# Fitting an antibody to the acidic loops of a CPCC domain

This site asks a binder to handle several kinds of chemistry at once. Acidic side chains, exposed backbone, a lysine and a hydrophobic helix face sit close together, and any polar group that gets buried needs a partner to replace its water. The target is a cysteine-rich CPCC domain-containing protein from Planctomycetia, and the binder is an antibody Fv. All structures and binding effects here are computed, not measured.

Target sequence: MRFPCPACGYLVFDEPPGSYDICGVCGWEDDPVQLRHPCMGGGANKPSLWEWQQAVLPTLSTETASEPDLQRCSDWRPLEEKDCHDIDDTPRSSREYFESAGGDSPAYYWRRT

Starting Fv: VH: EVQLEQSGAELMKPGASVKISCKATGYNYYWPIMEWIKQRPGHSLEWIGEILSILNRFYYNEKVKGKVTFTADASSNTAYMQLSSLTSEDSAVYYCARRYKKGLYWGQGTTLTVSS VL: DIELTQSPATLSVTPGDSVSLSCRASQSIDKSLHWYQQKSHESPRLLIKYASKLQSGIPSRFSGSGSGTDFTLSINSVETEDFGVYFCQQSDDFYYTFGGGTKLDIK

Predicted structure:
């Protein structure tokens, strides 16, 4: 089973969200904190998920045209400004996140509601 | 498989400048993020900085400000690091590296020797 | 900058021994700690990222543990191919730092 990169939507990961795997299409590293807070810079990636997505999506049609078996997740969508409002605004330590990651994997932003 | 090929060894005099290249080859991927790392003989690894070429952003270790300048050429998938005002402290092996899928891919290293 | 202190500096062992390598951070870095192996005349190789996530292609005799300031790389039953230098690296700060390294020698 393949899982989507949250930045580009392509089914590139063999692991659920928060794996720290690096997308082979767009280069995003799957950081669970940045997935939970998509407008936060820092973490595995210095730009936020939002910033990265805005930069990479315009370029992907050229890249993906050379990948005949590459599929995008059917319910994936680009971020919208509302996705940067996390309903859980409670500050969280990185330790708390990692300790609960296996049981509390972050939802994809397009699936949180 | 993505490979990183760095330019060859350099022998330089103090006060000169040098430009080290790192070219990504392999799959049809644009190379969006490149790390640069220094290793002096018998010393640990020292992070120099990071190139985010698609965002035209460069992050530098504060210790190298004024010494190091990054550039990138997206059309050739090549990143560059220029070192200026060379001293013997700049003698080291310099690595470029990127994260890809499940690991890091390192260049072969470029040895810089600064000798009067 | 966040300092990483590795100990011991050198560890001499016989193949088959089990060993533990220590990395201590000058402040909490939660789990943002990564382990590399570097053999003579080679580029470093990532073994473990985020304290305990073993990388693909790395033998299962390697494992990592720790959180906060104290981290351990363990090698169960050292093999001859494991000799080299081991570095820890933190990514909690925008400015990454590396430890001084532990040299694993055959004895």
């Amino acid at each position: 089973m393949r899982f989507p990169c949250p930045a580009c939507g392509y089914l590139v990961f063999d692991e659920p969200p928060g794996s720290y795997d690096i997308c082979g299409v767009c280069g995003w590293e799957d950081d669970p904190v940045q997935l939970r807070h998509p407008c936060m810079g820092g973490g595995a990636n210095k730009p936020s998920l939002w910033e990265w997505q805005q930069a990479v999506l315009p370029t992907l049609s050229t890249e993906t045209a050379s990948e005949p078996d590459l599929q995008r997740c059917s319910d994936w969508r680009p971020l919208e400004e509302k996705d940067c409002h996390d309903i859980d605004d409670t500050p969280r330590s990185s330790r708390e996140y990692f300790e609960s990651a296996g049981g509390d994997s972050p939802a994809y932003y397009w699936r949180r509601t | 498989e993505v490979q990183l090929e760095q330019s060859g060894a350099e022998l330089m005099k103090p006060g000169a400048s040098v430009k080290i290249s790192c070219k990504a080859t392999g799959y049809n991927y644009y190379w969006p993020i490149m790390e640069w790392i220094k290793q002096r003989p018998g010393h640990s690894l020292e992070w120099i900085g990071e190139i985010l070429s698609i965002l035209n952003r460069f992050y530098y270790n504060e210790k190298v400000k004024g010494k190091v300048t990054f550039t990138a050429d997206a059309s050739s998938n090549t990143a560059y690091m220029q070192l200026s005002s060379l001293t013997s402290e700049d003698s080291a092996v310099y690595y470029c590296a990127r994260r890809y899928k499940k690991g890091l891919y390192w260049g072969q290293g470029t040895t810089l020797t600064v000798s009067s | 900058d966040i300092e990483l202190t590795q100990s011991p500096a050198t560890l001499s062992v016989t193949p088959g021994d089990s060993v533990s390598l220590s990395c201590r951070a000058s402040q909490s870095i939660d789990k943002s700690l990564h382990w590399y192996q570097q053999k003579s005349h080679e580029s470093p190789r990532l073994l473990i990222k985020y304290a305990s996530k073993l990388q693909s292609g790395i033998p299962s005799r390697f494992s990592g543990s720790g959180s906060g300031t104290d981290f351990t790389l363990s090698i169960n039953s050292v093999e001859t191919e494991d000799f080299g230098v081991y570095f820890c690296q933190q990514s909690d700060d925008f400015y990454y730092t590396f430890g001084g390294g532990t040299k694993l020698d055959i004895k």

H: and L: mark the binder's heavy and light chains, and unprefixed residues belong to the target. Numbering is sequential along each chain. Each round mutates the parent sequence, meaning the best design so far.

## Around Ile22, Lys46 and Trp52

Round 1 combines H:K101G and L:K31I. H:Lys101, in CDR-H3, lies against Gly24 and makes a backbone-to-backbone hydrogen bond with Ile22, while L:Lys31 touches Phe98. The pair yields a binder predicted to grip less firmly than the parent sequence. The glycine only grazes Ile22, and the isoleucine finds no lasting contact. Glycine's flexibility may loosen the backbone pairing.

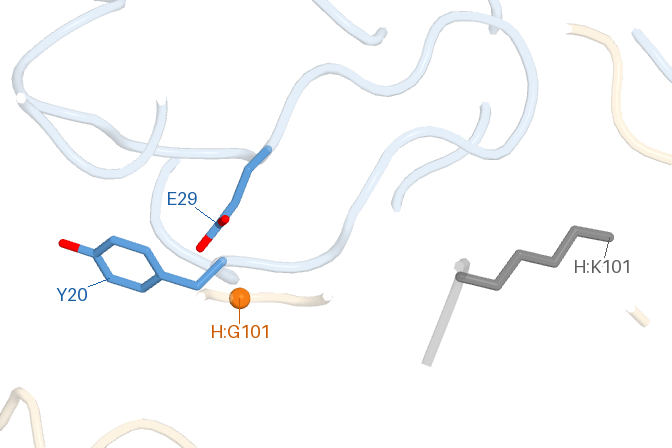
H:K101G near Tyr20 and Glu29, with the old binder overlaid on the new pose, the old side chain gray, the new residue orange and the target blue. Each close-up shows one of several predicted models, with close polar atoms joined by dashes; the discussion ignores those that don't recur across predictions.

Round 2 tries H:Y59E and L:Y96D. H:Tyr59 rests against Lys46, and L:Tyr96 hydrogen-bonds to it. This is worth a look, because it severely impairs predicted binding. Neither acid keeps a steady target contact. Short carboxylates probably cannot replace the aromatic walls around the lysine, despite their complementary charge.

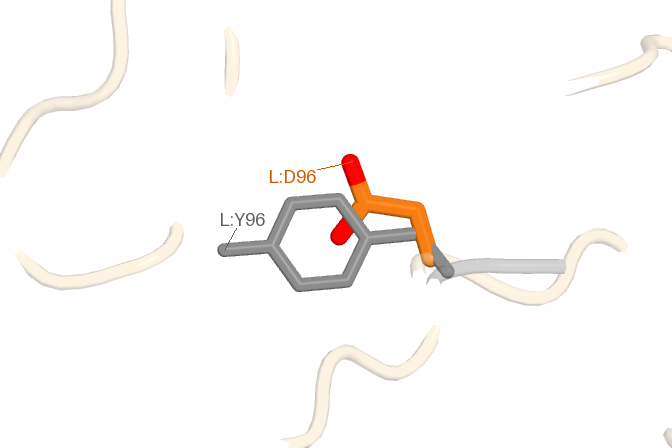
L:Y96D, with the old binder overlaid on the new pose and no target residue near enough to draw.

Round 3 makes H:Y29F and H:P32D in CDR-H1, where the tyrosine covers Gly24 and Val25 and the proline meets Trp52. When these are modeled, the complex is strongly destabilized. No reliable pose emerges, so the missing hydroxyl and the new charge beside Trp52 are only suspects.

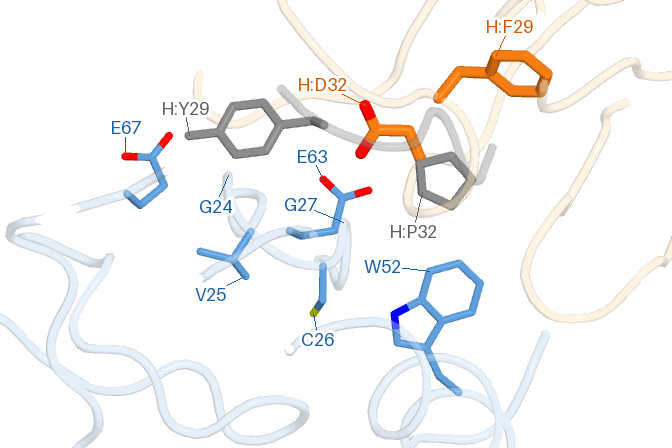
H:Y29F and H:P32D overlaid on the earlier pose, near Gly24, Val25, Trp52 and Glu67.

Round 4 pairs H:E50W with L:K31V, replacing a CDR-H2 salt bridge to Lys46 and the CDR-L1 contact with Phe98. The resulting binder is expected to grip far less firmly. Its placement is uncertain, but a bulky indole plausibly crowds Lys46 while depriving it of a countercharge.

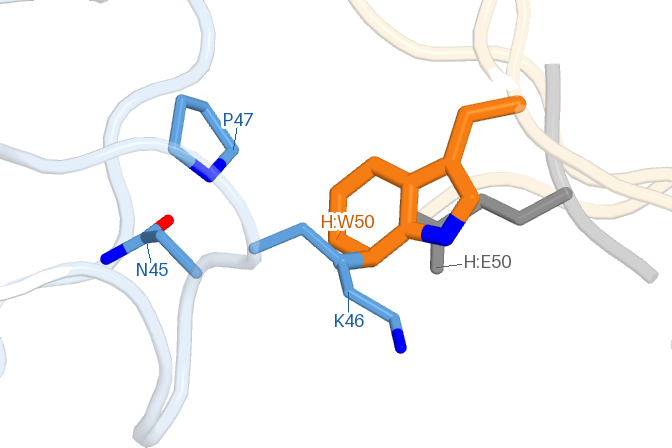
H:E50W beside Asn45, Lys46 and Pro47.

## The rim and the acidic strand region

Round 5 introduces H:W31K in CDR-H1 and L:D93G in CDR-L3. Neither original residue touches the target consistently. The pair deserves attention because it improves predicted binding, and it becomes the parent sequence. The new residues make no steady contact either, while H:Pro32 leaves Trp52 and H:Ile54 leaves Ala55. The contacts do not explain the gain, though a more positive binder might suit this acidic target.

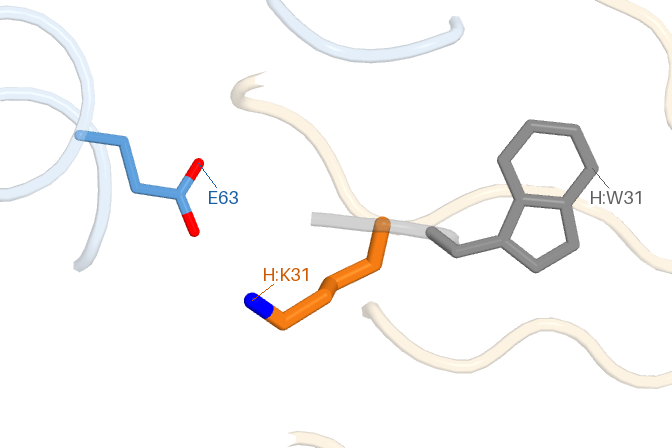
H:W31K shown with Glu63.

Round 6 tests H:Y100L and L:F94Y. H:Tyr100 brushes Ile22 and Gly24, and L:Phe94 lies against Lys46. In the model, the complex is greatly destabilized. The leucine grazes Ile22 and the new tyrosine still meets Lys46, but H:Lys102 loses its salt bridge to Asp14 and H:Leu52 leaves Trp52. Either mutation may shift how the loops sit.

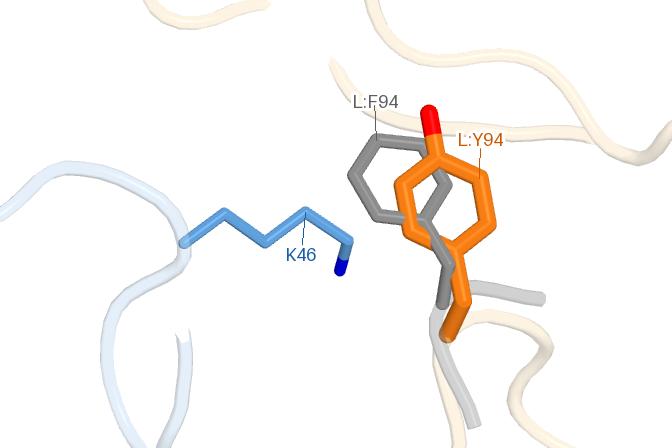
L:F94Y next to Lys46.

Round 7 makes H:K102Y and L:K49F. H:Lys102 forms salt bridges with Asp14 and Asp21, while framework residue L:Lys49 touches Tyr20 and hydrogen-bonds to its backbone. This yields a much weaker predicted grip. The tyrosine merely rests on Asp21, the phenylalanine disengages, and L:Tyr96 loses its bond to Lys46. Neutral rings probably leave the acidic patch poorly compensated, despite contacts gained elsewhere.

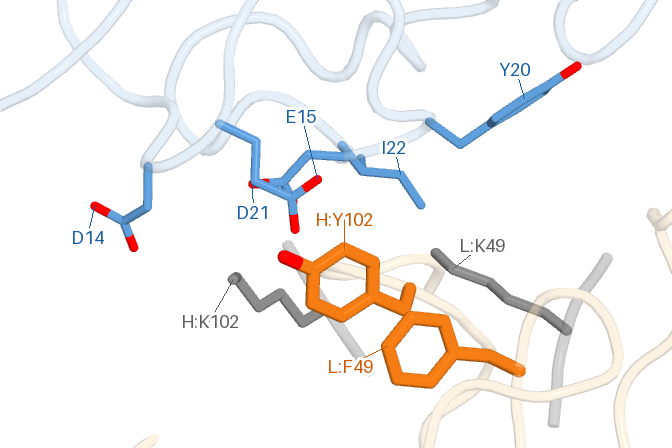
H:K102Y and L:K49F among Asp14, Glu15, Tyr20, Asp21 and Ile22.

Round 8 combines H:R99G and L:D92H. H:Arg99, in CDR-H3, touches Ile22 and forms a salt bridge with Glu29, whereas L:Asp92 has no regular target partner. This one is worth a look because computed binding improves, and both mutations join the parent sequence. The glycine barely reaches Ile22 and the histidine stays unengaged, but H:Trp47 now meets Lys46 and H:Tyr100 settles on Gly24. Removing the arginine's bulk may let its neighbors seat better, and losing the aspartate could also help.

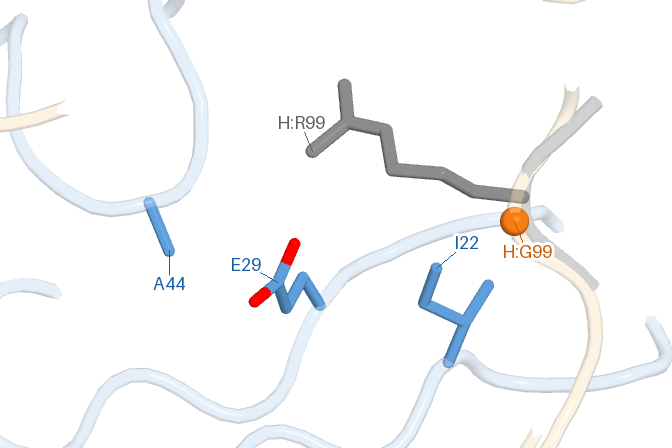
H:R99G with Ile22, Glu29 and Ala44.

## Heavy-chain loops along the helix and cysteine-rich turn

Round 9 tries H:L52Y and H:Y100L. H:Leu52 nestles against Pro47 and Trp52, and H:Tyr100 covers Gly24. Once modeled, the complex is sharply destabilized. H:Tyr52 keeps the leucine's contacts and adds a hydrogen bond to the Lys46 backbone, but H:Leu100 only skims Ile22. H:Lys101 releases Ile22 and Gly24, and H:Lys102 releases Asp14, suggesting that an unseated CDR-H3 outweighs the new bond.

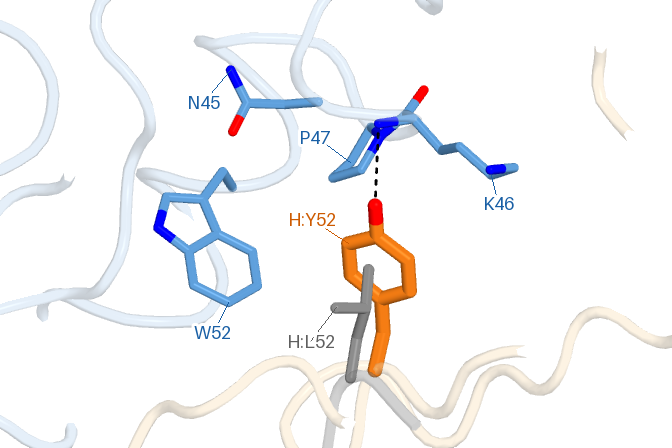
H:L52Y beside Asn45, Lys46, Pro47 and Trp52.

Round 10 introduces H:Y30N and H:R57K. The tyrosine lies over Cys26 and Gly27, and the arginine forms a salt bridge with Glu51 on the helix. The binder is predicted to grip about as firmly, so the parent sequence stays. The asparagine just reaches Glu63, and the lysine brushes Pro47 and Glu51. Both original interactions appear dispensable.

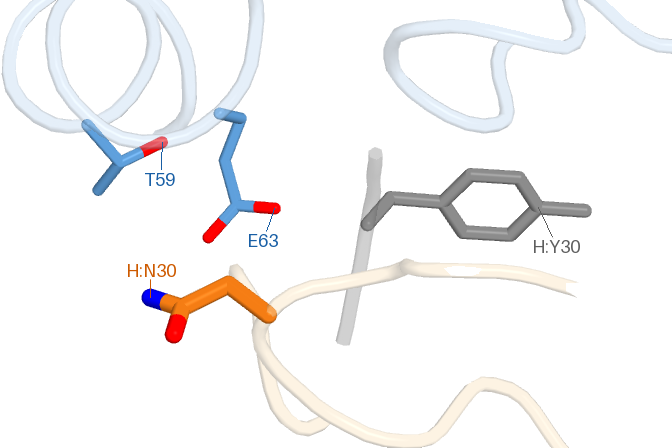
H:Y30N near Thr59 and Glu63, with the old binder overlaid on the new pose.

Round 11 pairs H:Y29L with H:G99V. H:Tyr29 now spans Gly24, Val25, Glu63 and Glu67, hydrogen-bonding to the last, while H:Gly99 grazes Ile22. The result is instructive, because predicted binding falls steeply. The leucine retains only packing against Val25 and Glu67. The valine presses on Ile22, while H:Tyr100 loses Gly24 and H:Lys101 its backbone bond. Both the lost ring and crowding in CDR-H3 are plausible causes.

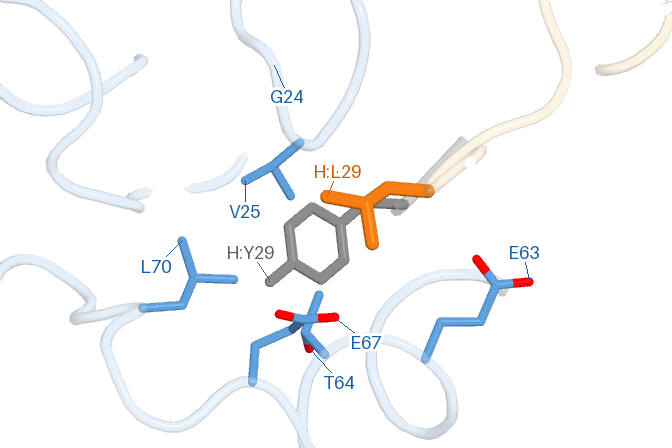
H:Y29L with Gly24, Val25, Glu63 and Glu67.

Round 12 makes H:I54Q and H:G99F, changing an isoleucine that touches Val56 and the glycine at the edge of Ile22. The modeled complex is heavily destabilized. Glutamine still meets Val56, phenylalanine rests on Ile22, and L:Lys49 switches its salt bridge from Asp21 to Glu29. The ring may shift the strand's seating, or the amide may suit the hydrophobic helix face poorly.

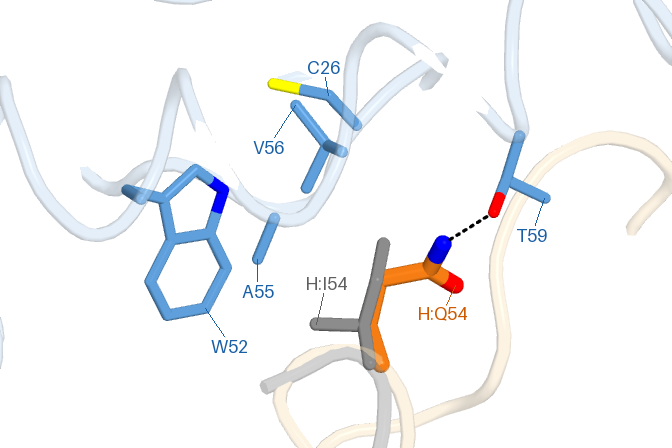
H:I54Q near Trp52, Ala55, Val56 and Thr59.

Round 13 tests H:Y30I and H:G99E, at the positions covering Cys26 and Gly27 and skimming Ile22, respectively. They yield a binder expected to hold less firmly. Isoleucine moves to Val25, and glutamate lies against Ile22, close to Glu29. L:Lys49 again trades Asp21 for Glu29, and H:Trp47 leaves Lys46. Repulsion between the acids probably contributes.

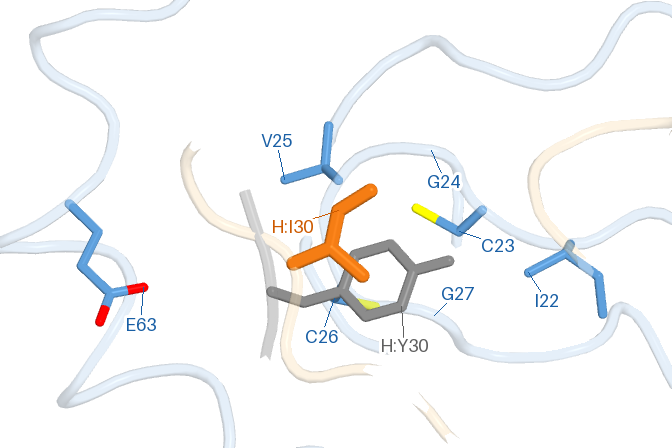
H:Y30I beside Glu63 and the stretch from Ile22 to Gly27.

## CDR-L2, CDR-H2 and the CDR-H1 edge

Round 14 combines H:Y59Q and L:K53E. H:Tyr59 flanks Lys46, while L:Lys53 pairs with Glu15 and hydrogen-bonds to the Ser19 backbone. This merits a look, because it badly impairs computed binding. The variant has no dependable pose. Reversing the charge beside Glu15 is a likely cause, though the lost ring may matter too.

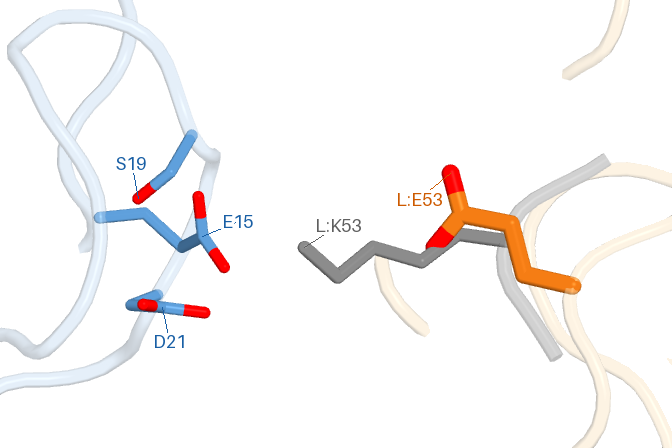
L:K53E with Glu15, Ser19 and Asp21.

Round 15 tries H:I54V and H:R57K, whose original residues contact Val56 and Glu51, respectively. When they are modeled, the complex is essentially unaffected, and neither is kept. Valine preserves the Val56 contact, while lysine barely reaches Glu51. A smaller hydrophobic side chain seems sufficient against this part of the helix.

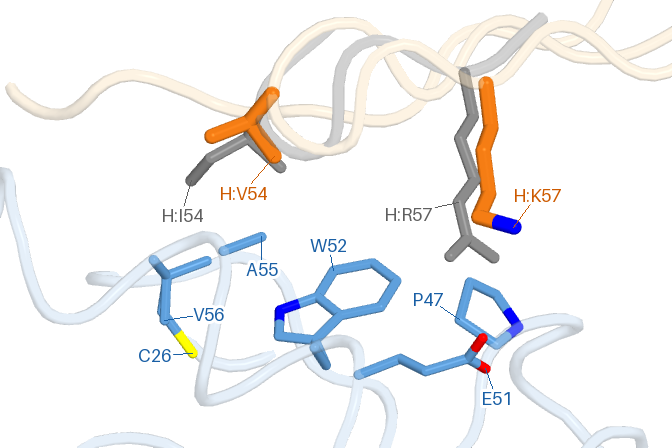
H:I54V and H:R57K near Pro47, Glu51, Trp52 and Val56.

Round 16 pairs H:L52M with H:Y100L, replacing the leucine on Pro47 and Trp52 and the tyrosine on Gly24. The predicted grip is far weaker. Methionine keeps the leucine's partners, but H:Leu100 hardly touches Ile22. H:Trp47 leaves Lys46, L:Phe94 loses its backbone bond to that lysine, and L:Lys49 releases Asp21. H:Y100L has now accompanied large losses with three different partners, making it the likely culprit, although it is never tested alone.

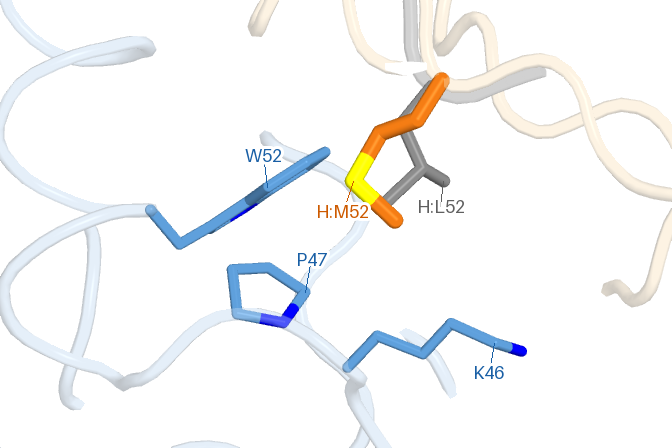
H:L52M beside Lys46, Pro47 and Trp52.

Round 17 makes H:Y30M and H:R57K, revisiting the ring over Cys26 and Gly27 and the salt bridge to Glu51. It is informative because predicted binding hardly moves, and the parent sequence stands. Methionine covers Val25, Cys26 and Gly27, and lysine skims Pro47 and Glu51. The turn apparently does not require an aromatic partner here.

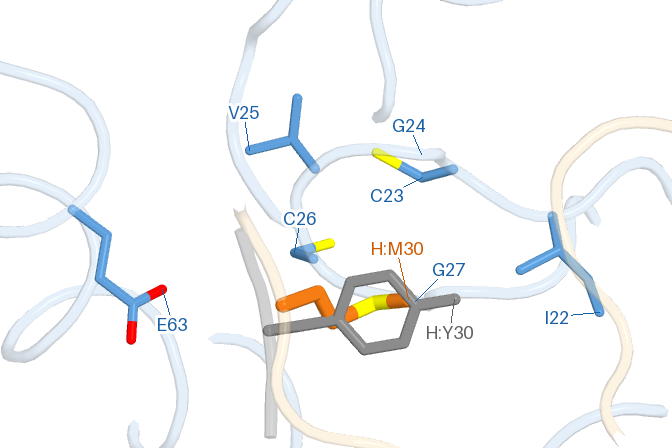
H:Y30M with Val25, Cys26, Gly27 and Glu63.

Round 18 introduces H:N28K and L:Y96W. H:Asn28 lightly touches Glu63, and L:Tyr96 hydrogen-bonds to Lys46. The modeled complex is about as stable as before, so the pair is not carried forward. The new lysine forms a salt bridge with Glu67, while tryptophan makes no lasting contact. A gain and a loss may cancel, or both may be minor.

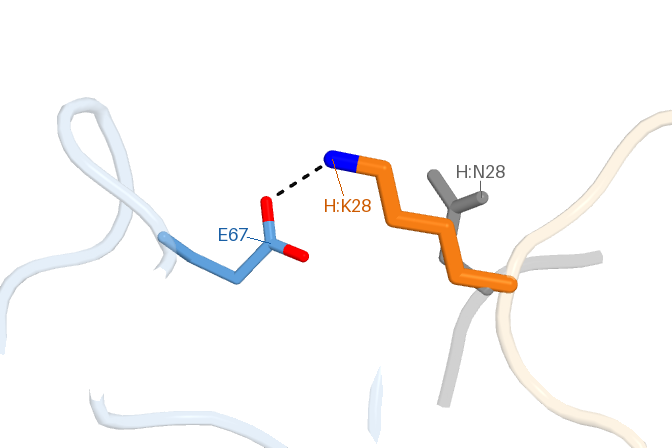
H:N28K next to Glu67.

## The whole interface

The best design comes from round 8 and carries H:W31K, H:R99G, L:D92H and L:D93G. It is predicted to bind far better than the start, with a confidently modeled interface.

Final Fv: VH: EVQLEQSGAELMKPGASVKISCKATGYNYYKPIMEWIKQRPGHSLEWIGEILSILNRFYYNEKVKGKVTFTADASSNTAYMQLSSLTSEDSAVYYCARGYKKGLYWGQGTTLTVSS VL: DIELTQSPATLSVTPGDSVSLSCRASQSIDKSLHWYQQKSHESPRLLIKYASKLQSGIPSRFSGSGSGTDFTLSINSVETEDFGVYFCQQSHGFYYTFGGGTKLDIK

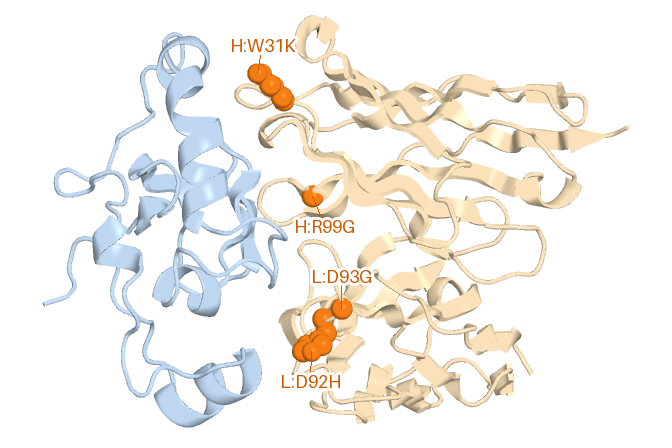
The final complex, with the target pale blue, the binder pale orange and the side chains that differ from the start as orange spheres.

Because the mutations come in pairs, preferences at single positions are inferences. Along the acidic patch, the predictions favor positive side chains: H:Lys102 for Asp14 and Asp21, L:Lys49 for Asp21 and the Tyr20 backbone, and L:Lys53 for Glu15. Around Lys46, they favor the carboxylate of H:Glu50 within an aromatic enclosure of H:Trp47, H:Tyr59, L:Phe94 and L:Tyr96.

Near Ile22 and Gly24, the favored arrangement is a minimal H:Gly99, an aromatic H:Tyr100 and the backbone bond from H:Lys101, with H:Tyr29 reaching across to Glu67. The helix face takes aliphatic side chains at H:Ile33, H:Leu52, H:Ile54 and H:Leu55. H:Tyr30 and H:Arg57 leave some room for variation.

The predictions disfavor acids facing Glu15 or Glu29, neutral rings replacing the lysines on the acidic patch, and stripping the aromatic or acidic partners from Lys46. They also caution against refilling the space at H:Gly99 or swapping H:Tyr100 for leucine, even when the variant gains a contact elsewhere.